Review of a minibinder against a PRD domain-containing protein

The target was a PRD domain-containing protein from Bacilli.

Target sequence: MISVKKVLNSSVVLVEKEEQELIALGRGIGYGKKPGDFISDEEVDKIFLSIDTMKSAQFFELIDEIPIQYFEMTKSIVTLAEKASLNNLNTNIYLTLSDHLHFAVERYEKGLNVSNRLQWEISNYYPKEYEIGLRAISVLAEAFHCKLPEEEAANIAFHLINAQTDTTVVSNGMEKAKLVGTIISMVRYAVMQPIDTNSVHYSRFVTHVRYFVDRYFSQGLIDEKEDELYRQMWSLYPNAMDIATKVKAYIDKTYDTQIPENEIAYLGVHINRLMNHSSMNS

Starting binder: SAFERFEERFEGFEEWFQEEVKKFERLLAKAKSKHEKRGAFNYLNPLLMQYPMYMAGKAQAEIEDMLRQ

Backbone model:
């Protein structure tokens, strides 16, 4: 069952299937459709499940269309990412990022750059990916003599973010980013003191939230029925655990699940460290 | 409020997004080759990557304001 979320044109429709946002392509599938309507699988010629198209018969045609220099750039970018501890990148990044870089240069030459209105959020929540995006812009400037706007670093960072998912579904990677941002906001509000977002403790907290969300969506949360850390954290740091418990309550209610106590204890550890170092650069 | 700061940060985002989708539609309508069609979808992809994060930011601001009350 495929439900329409938004009609982009008569042949291109943003849809939801199994709680995933996808792009469905089909001649006339958008005609007469409204949000909430349904389309059948037979009406769809192609679904973009993500940026990842590597498993289709079109994969080899795509490789031939992309100049080899962009694959070489992507290899360099992936090497930098691995050195920055962004490991286990889905190999589809070699196609998706290369294709993106190719068209980013082409758009620059035509004056048609794509804006990114989330540059600050990406630089704050995904600082490693954003810095690698800035490095990619510098490589492109040197190799192709184009001065892409800094917003493009955020566009490039999205490819790195999506490559870190356990699935090929773009909406799953976007759902992770949504949950990461929500958790960070809840904690920042609940801490009730200024947080230095330039501190190493904030960076480690953000990184932990990202790893927690990755485990959550890959069903890799570990349920240790007896968790001494959980009891100790409540005893020693009740304020941090109160905050962590509010995060648990939100996620459990929103997704109808039960986050294990050991995972909440881990979150509490990072919240407590953030609270103890948040207000001063001392 | 957090929602007021969110609205200021993202002033006109929905309108901008709709205009960018219209640009995609025009690019696709003019496309005559496989390369040009891929270019249109390559234009669309970064836009679609932004929308979920924008919605998360909106939800974050609403939650922050609710917790303050």
């Amino acid at each position: 069952m495929i439900s329409v979320k938004k009609v982009l044109n008569s042949s291109v429709v943003l849809v939801e299937k199994e709680e995933q946002e996808l792009i469905a392509l089909g001649r006339g599938i958008g005609y007469g459709k409204k949000p909430g309507d349904f389309i059948s699988d037979e009406e769809v010629d192609k679904i973009f499940l993500s940026i990842d198209t590597m498993k289709s018969a079109q994969f080899f045609e795509l490789i031939d269309e992309i100049p080899i220099q962009y694959f070489e750039m992507t290899k360099s970018i992936v090497t930098l990412a691995e050195k920055a501890s962004l490991n286990n990148l889905n190999t589809n990044i070699y196609l998706t990022l290369s294709d993106h870089l190719h068209f980013a240069v082409e758009r620059y030459e035509k004056g048609l750059n794509v804006s990114n209105r989330l540059q600050w959020e990406i630089s704050n929540y995904y600082p490693k990916e954003y810095e690698i995006g800035l490095r990619a812009i510098s490589v492109l400037a040197e190799a192709f003599h184009c001065k892409l706007p800094e917003e493009e670093a955020a566009n490039i960072a999205f490819h790195l973010i999506n490559a870190q998912t356990d699935t090929t579904v773009v909406s799953n990677g976007m759902e992770k980013a949504k949950l990461v941002g929500t958790i960070i906001s809840m904690v920042r509000y609940a801490v009730m003191q200024p947080i230095d977002t330039n501190s190493v403790h904030y960076s480690r907290f953000v990184t932990h939230v990202r790893y927690f969300v990755d485990r959550y969506f890959s069903q890799g949360l570990i349920d240790e029925k007896e968790d001494e850390l959980y009891r100790q954290m409540w005893s020693l740091y009740p304020n941090a655990m109160d905050i962590a418990t509010k995060v648990k309550a939100y996620i459990d209610k929103t997704y109808d699940t039960q986050i294990p106590e050991n995972e909440i204890a881990y979150l509490g550890v990072h919240i407590n460290r953030l609270m103890n170092h948040s207000s001063m650069n001392s | 409020s957090a929602f007021e700061r969110f609205e200021e940060r993202f002033e006109g985002f929905e309108e901008w997004f709709q205009e960018e989708v219209k640009k995609f539609e025009r690019l696709l309508a003019k496309a005559k080759s496989k390369h040009e069609k891929r270019g249109a979808f390559n234009y669309l992809n970064p836009l679609l990557m932004q929308y979920p994060m924008y919605m998360a930011g909106k939800a974050q601001a609403e939650i922050e304001d609710m917790l303050r009350q």

Each effect reported here rests on a computed assessment of a predicted structure, and nothing was measured.

The first mutant, F17D with H35Q and G39I, was predicted to be strongly affinity-reducing, with no reliable bound pose. The binder's His35 had rested against target Phe103 and Glu106 and hydrogen-bonded to the latter, while Gly39 had only grazed Phe103. Isoleucine may have crowded that spot, or a charge replacing the binder's Phe17, which had no stable target contact, may have unsettled the fold.

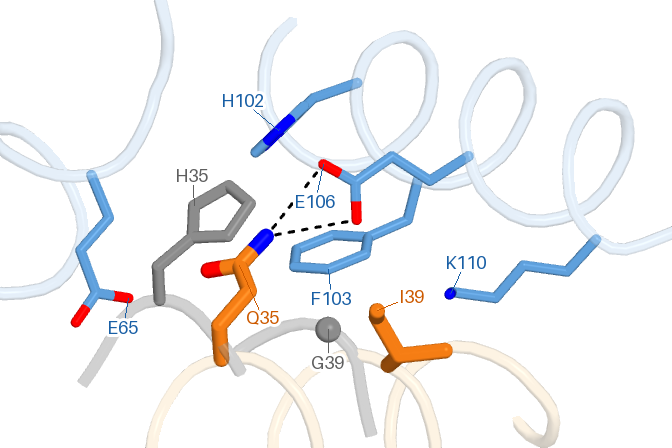
H35Q and G39I near target Phe103 and Glu106, with old side chains in gray, new ones in orange and target residues in blue. These views use one predicted model apiece and draw its polar contacts as dashes; a bond that most other predictions lack is treated as absent in the text.

With L28F and Q50S introduced, predicted affinity fell sharply. Binder position 28 stayed off the interface, but Gln50 had hydrogen-bonded to the target backbone at Ser115 and Arg117 and lain against Asn116, Leu118 and Phe158. Serine kept only the Leu118 and Phe158 contacts in a shifted pose, and was probably too short to reach the backbone.

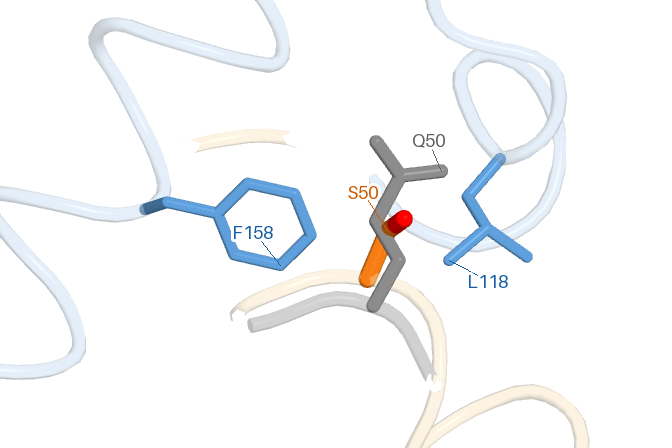
Q50S beside target Leu118 and Phe158, with the old binder laid onto the new pose.

When F13H and P46W were introduced, modelled binding became much weaker and no dependable complex emerged. The binder's Phe13 had leaned on target Arg117, and Pro46 had sat against target Val114 and Asn155. Tryptophan may have been too large for that space, though histidine could also have been a poorer partner for the arginine.

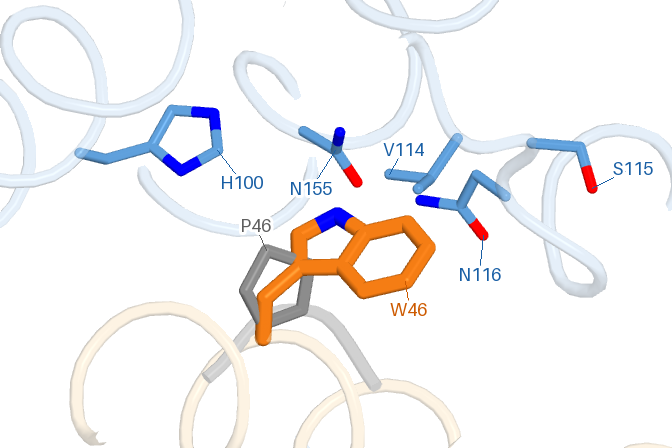
P46W with target His100, Val114, Ser115, Asn116 and Asn155.

In the computational screen, G12H with F41V was predicted to weaken binding. Binder position 12, in a loop, only brushed target Arg117 before and after, and position 41 made no lasting target contact. The contacts did not explain the decline.

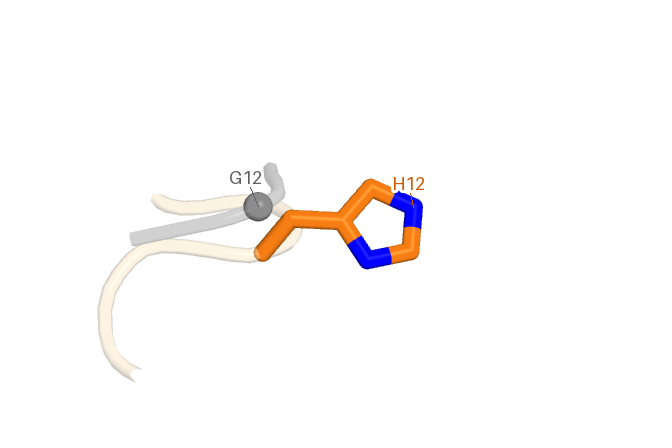
G12H, with no target residue close enough to be drawn.

The combination of F10W, K34D and Q60E appeared to compromise predicted binding severely. The binder's Lys34 had formed a salt bridge with target Glu61, and aspartate put a like charge there instead, a plausible source of the loss. The pose also moved: binder Trp10 traded target Glu121 for Arg117 while keeping Leu118, position 60 left target Ser185, and binder Met53 lost target Glu121 and Ile122.

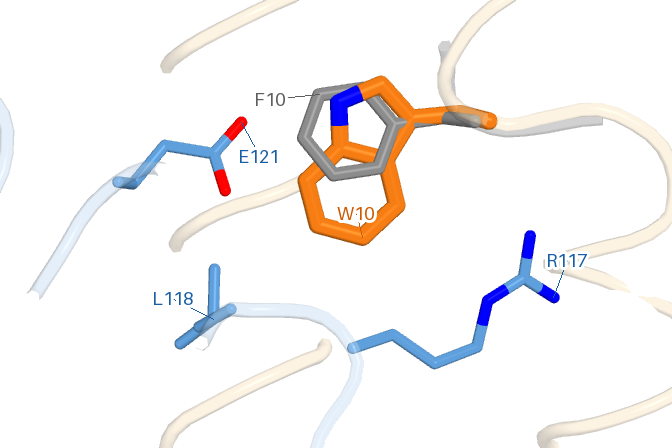
F10W with target Arg117, Leu118 and Glu121, the old binder laid onto the new pose.

Introducing F41W and R68A gave essentially no shift in predicted binding, although the pose changed. Binder position 41 still had no steady partner on the target. Position 68 lost its backbone hydrogen bond to target Tyr189, which suggested that this contact near the binder's end mattered little.

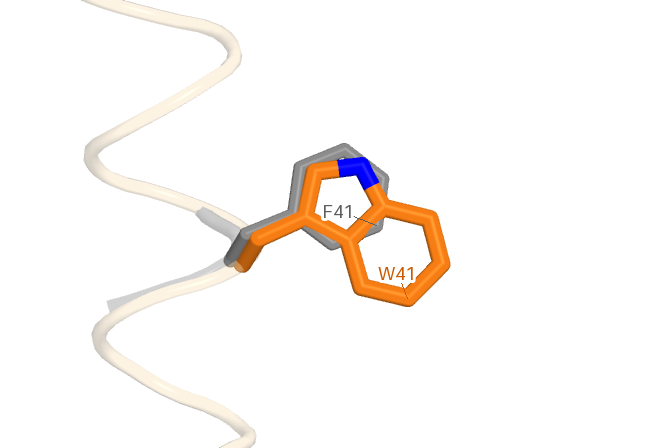
F41W, with the old binder laid onto the new pose and no target residue near enough to be drawn.

The mutant carrying F10N and E64D was predicted to be affinity-neutral. The binder's Phe10 had lain against target Leu118 and Glu121, whereas asparagine hydrogen-bonded to Glu121. In the adjusted pose, binder Phe13 and Tyr54 reached Leu118, perhaps compensating for the missing ring. Binder Arg9 lost its bond to the target Arg117 backbone but met Trp120, and position 64 let go of target Tyr189.

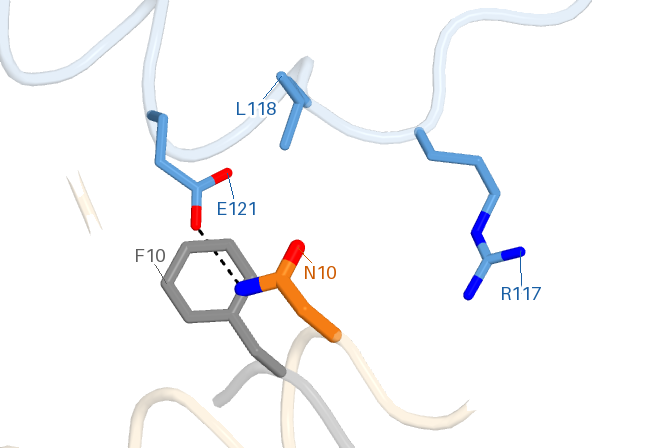
F10N with target Arg117, Leu118 and Glu121.

With N42D, Y43A and Q60E introduced, predicted affinity held steady. The binder's Asn42 had touched target Phe103 and hydrogen-bonded to Arg107. Aspartate kept Phe103, formed a salt bridge with Arg107 and added a hydrogen bond to His100. Binder position 43 moved from target Val114 to Arg107, binder Phe24 reached Val114, and Glu60 hydrogen-bonded to target Thr182. Lost packing may have offset these gains, since binder His35, Pro46 and Met53 no longer pressed on target Glu106, Val114 and Glu121, respectively. The starting design remained the current lead.

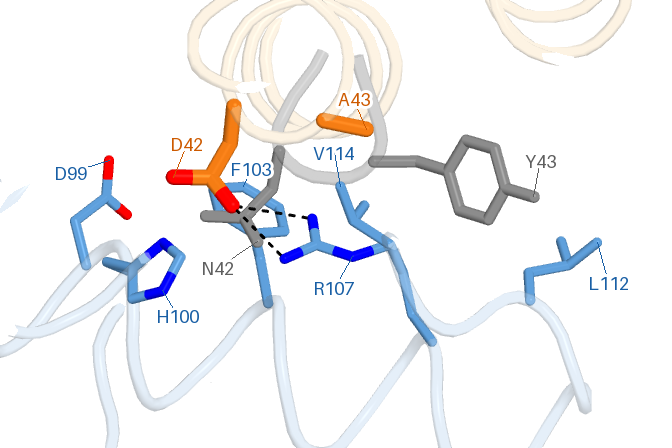
N42D and Y43A with target His100, Phe103, Arg107 and Val114.

When N42S, N45Q and Q50H were made together, modelled binding weakened greatly. The binder's Ser42 preserved the contacts with target Phe103 and Arg107, and Gln45 merely skimmed target His159. Binder His50 still bonded to the target backbone at Arg117 but lost Ser115 and Phe158, and Leu47 slipped off target Val114. The rigid ring probably could not reproduce glutamine's bonding geometry.

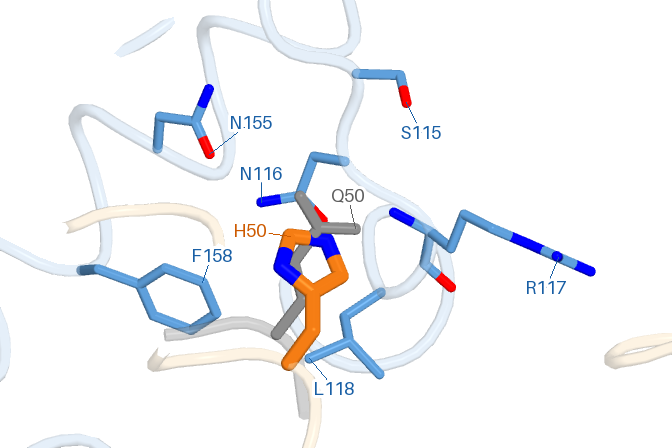
Q50H with target Ser115, Asn116, Arg117, Leu118 and Phe158.

In the screen, F13M with R38Y was predicted to weaken binding drastically, leaving no trustworthy pose. The binder's Arg38 had stretched across target Leu62 and Phe103 to form salt bridges with Glu65 and Asp99. Uncharged tyrosine could not supply those bridges, a likely cost, although the binder also gave up the Phe13 ring that had met target Arg117.

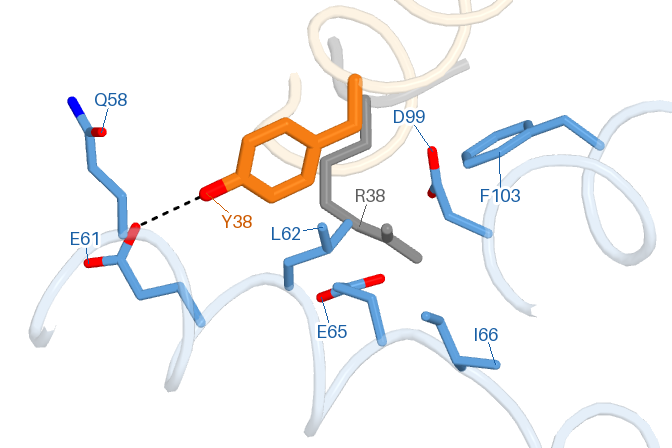
R38Y with target Leu62, Glu65, Asp99 and Phe103.

The set Q18L, N42M and Q50E appeared highly damaging to predicted binding, and the binder could not be placed with confidence. Its Gln18 had made no consistent target contact. Glutamate at binder position 50 matched glutamine in length but could not donate a hydrogen bond to the target backbone, and methionine at 42 lacked the polar group that had engaged target Arg107. Either could have contributed.

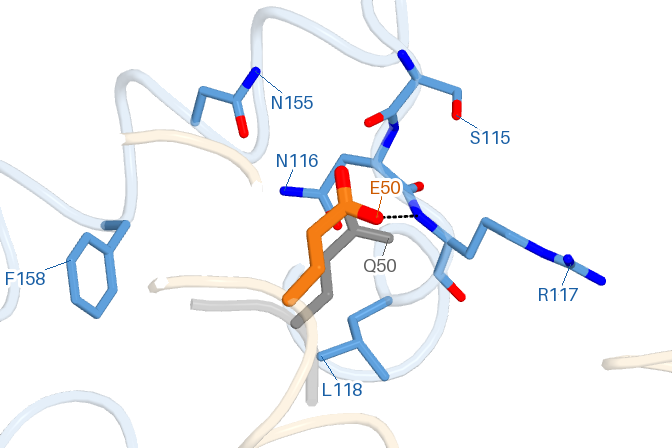
Q50E with target Ser115, Asn116, Arg117, Leu118 and Phe158.

Introducing F17L and E25D produced about the same predicted binding. Binder position 17 stayed clear of the target and Asp25 only grazed target Tyr202, while a change of pose cost binder Met53 its contact with target Glu121. Both substitutions conserved side-chain character away from the main interface, which may explain the tolerance.

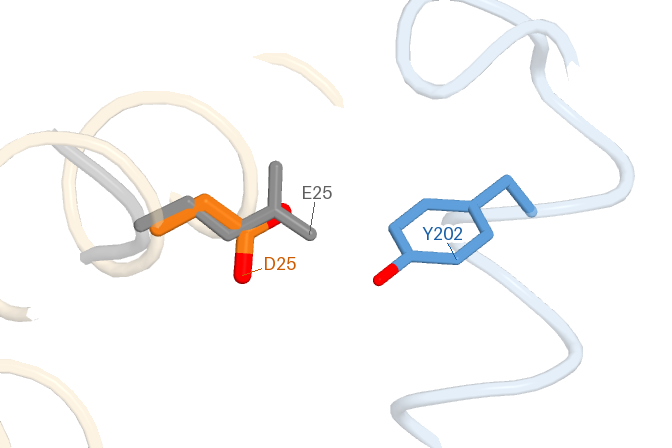
E25D near target Tyr202, with the old binder laid onto the new pose.

The mutant with Y43I, L47M and L48W was predicted to be strongly affinity-reducing and had no credible pose. The binder's Tyr43 and Leu47 had both rested on target Val114, and Leu48 had lightly touched target Met174. Since an earlier mutant had tolerated losing the tyrosine, the trouble more likely lay in the fit of the new side chains.

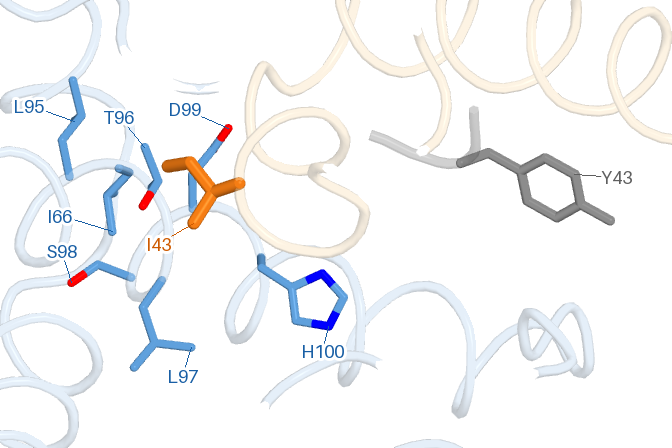
Y43I near target Asp99 and His100, with the mutant laid onto the earlier design's pose.

With R38K and Q50Y introduced, predicted affinity dropped steeply, again without a reliable complex. Lysine kept the charge at binder position 38 but lacked arginine's broad tip for engaging both target Glu65 and Asp99. Tyrosine at 50 replaced the amide that had bonded to the target backbone with a bulky ring. The two effects could not be separated.

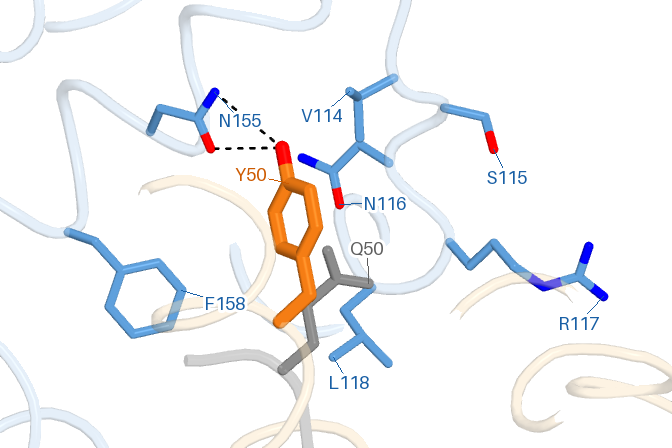
Q50Y with target Ser115, Asn116, Arg117, Leu118 and Phe158.

When N42D, Y43A and L48N were combined, modelled binding improved, and this mutant became the current lead. The binder's Asp42 again paired with target Arg107 and hydrogen-bonded to His100, Ala43 lay against Arg107, and Phe24 reached target Val114 as Pro46 left it. Binder Asn48 made no steady contact. Unlike the earlier mutant with N42D and Y43A, this one retained Gln60, along with the packing of binder His35 on target Glu106 and binder Met53 on target Glu121. That may have let the new salt bridge pay off, but no substitution was isolated.

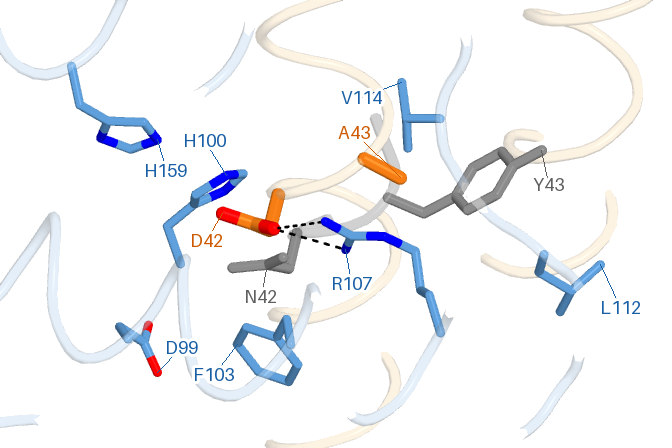
N42D and Y43A with target His100, Phe103, Arg107, Val114 and His159.

In the screen, adding R9E and L47F to the current lead was predicted to weaken binding severely, with no convincing pose. The binder's Arg9 had formed a salt bridge with target Glu121 and bonded to the Arg117 backbone, despite lying near that residue's positive charge. Glutamate would be expected to repel Glu121, and phenylalanine may have fitted target Val114 less well than binder Leu47 had.

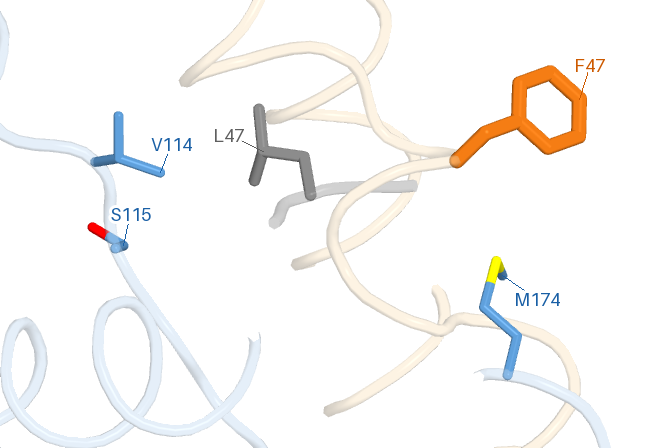
L47F near target Val114, Ser115 and Met174, with the mutant laid onto the earlier design's pose.

The pair F41L and P52A appeared to boost predicted binding, and this mutant became the current lead. Binder position 41 remained off the interface, while position 52 moved from target Met174 to Ala177. In the new pose, binder Phe13 gained target Leu118 and Pro46 regained target Val114. Removing a proline may have let the binder's third helix settle better, though a contribution from F41L could not be excluded.

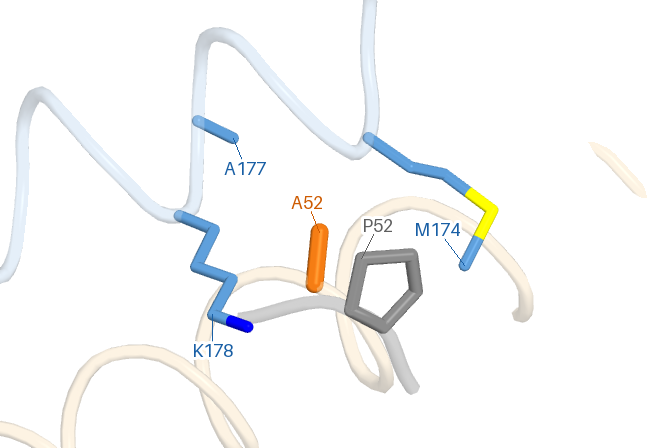
P52A with target Met174, Ala177 and Lys178.

That mutant was the best design overall. It carried F41L, N42D, Y43A, L48N and P52A, was predicted to bind better than the starting design, and had a confidently modelled interface.

Final binder: SAFERFEERFEGFEEWFQEEVKKFERLLAKAKSKHEKRGALDALNPLNMQYAMYMAGKAQAEIEDMLRQ

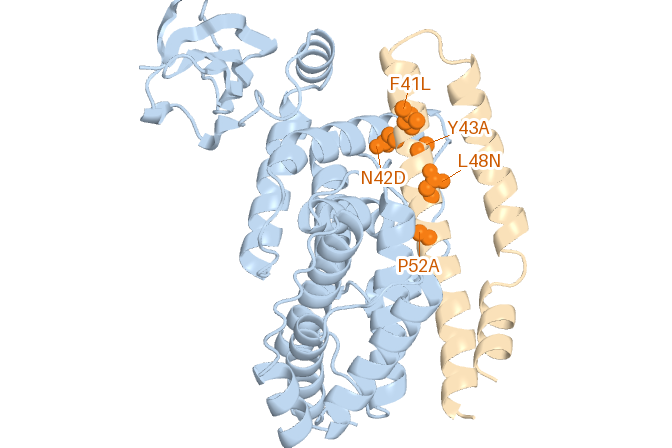
The whole final complex, with the target in pale blue, the binder in pale orange and side chains that differ from the start as orange spheres.

The predictions favored a binder that gripped the target loop from Val114 to Leu118. Binder Gln50 bonded to its backbone, and every mutant replacing it, whether with serine, histidine, glutamate or tyrosine, fared far worse. Around it, the best design had aromatic Phe13 and Trp16 against target Arg117, Phe24, Pro46 and Leu47 against target Val114, and Met49 and Met53 against target Phe158.

The models also favored matched charges: binder Arg9 facing target Glu121, Lys34 facing Glu61, Arg38 facing Glu65 and Asp99, and Asp42 facing Arg107 and His100, with binder His35 bonding to target Glu106. Alanine suited binder positions 43 and 52, while changes at 10, 60, 64 and 68 could be tolerated. The predictions argued against acidic residues at binder positions 9 and 34, replacing Arg38, and bulky rings at 46, 47 or 50. Because every mutant combined substitutions, these preferences remained inferences.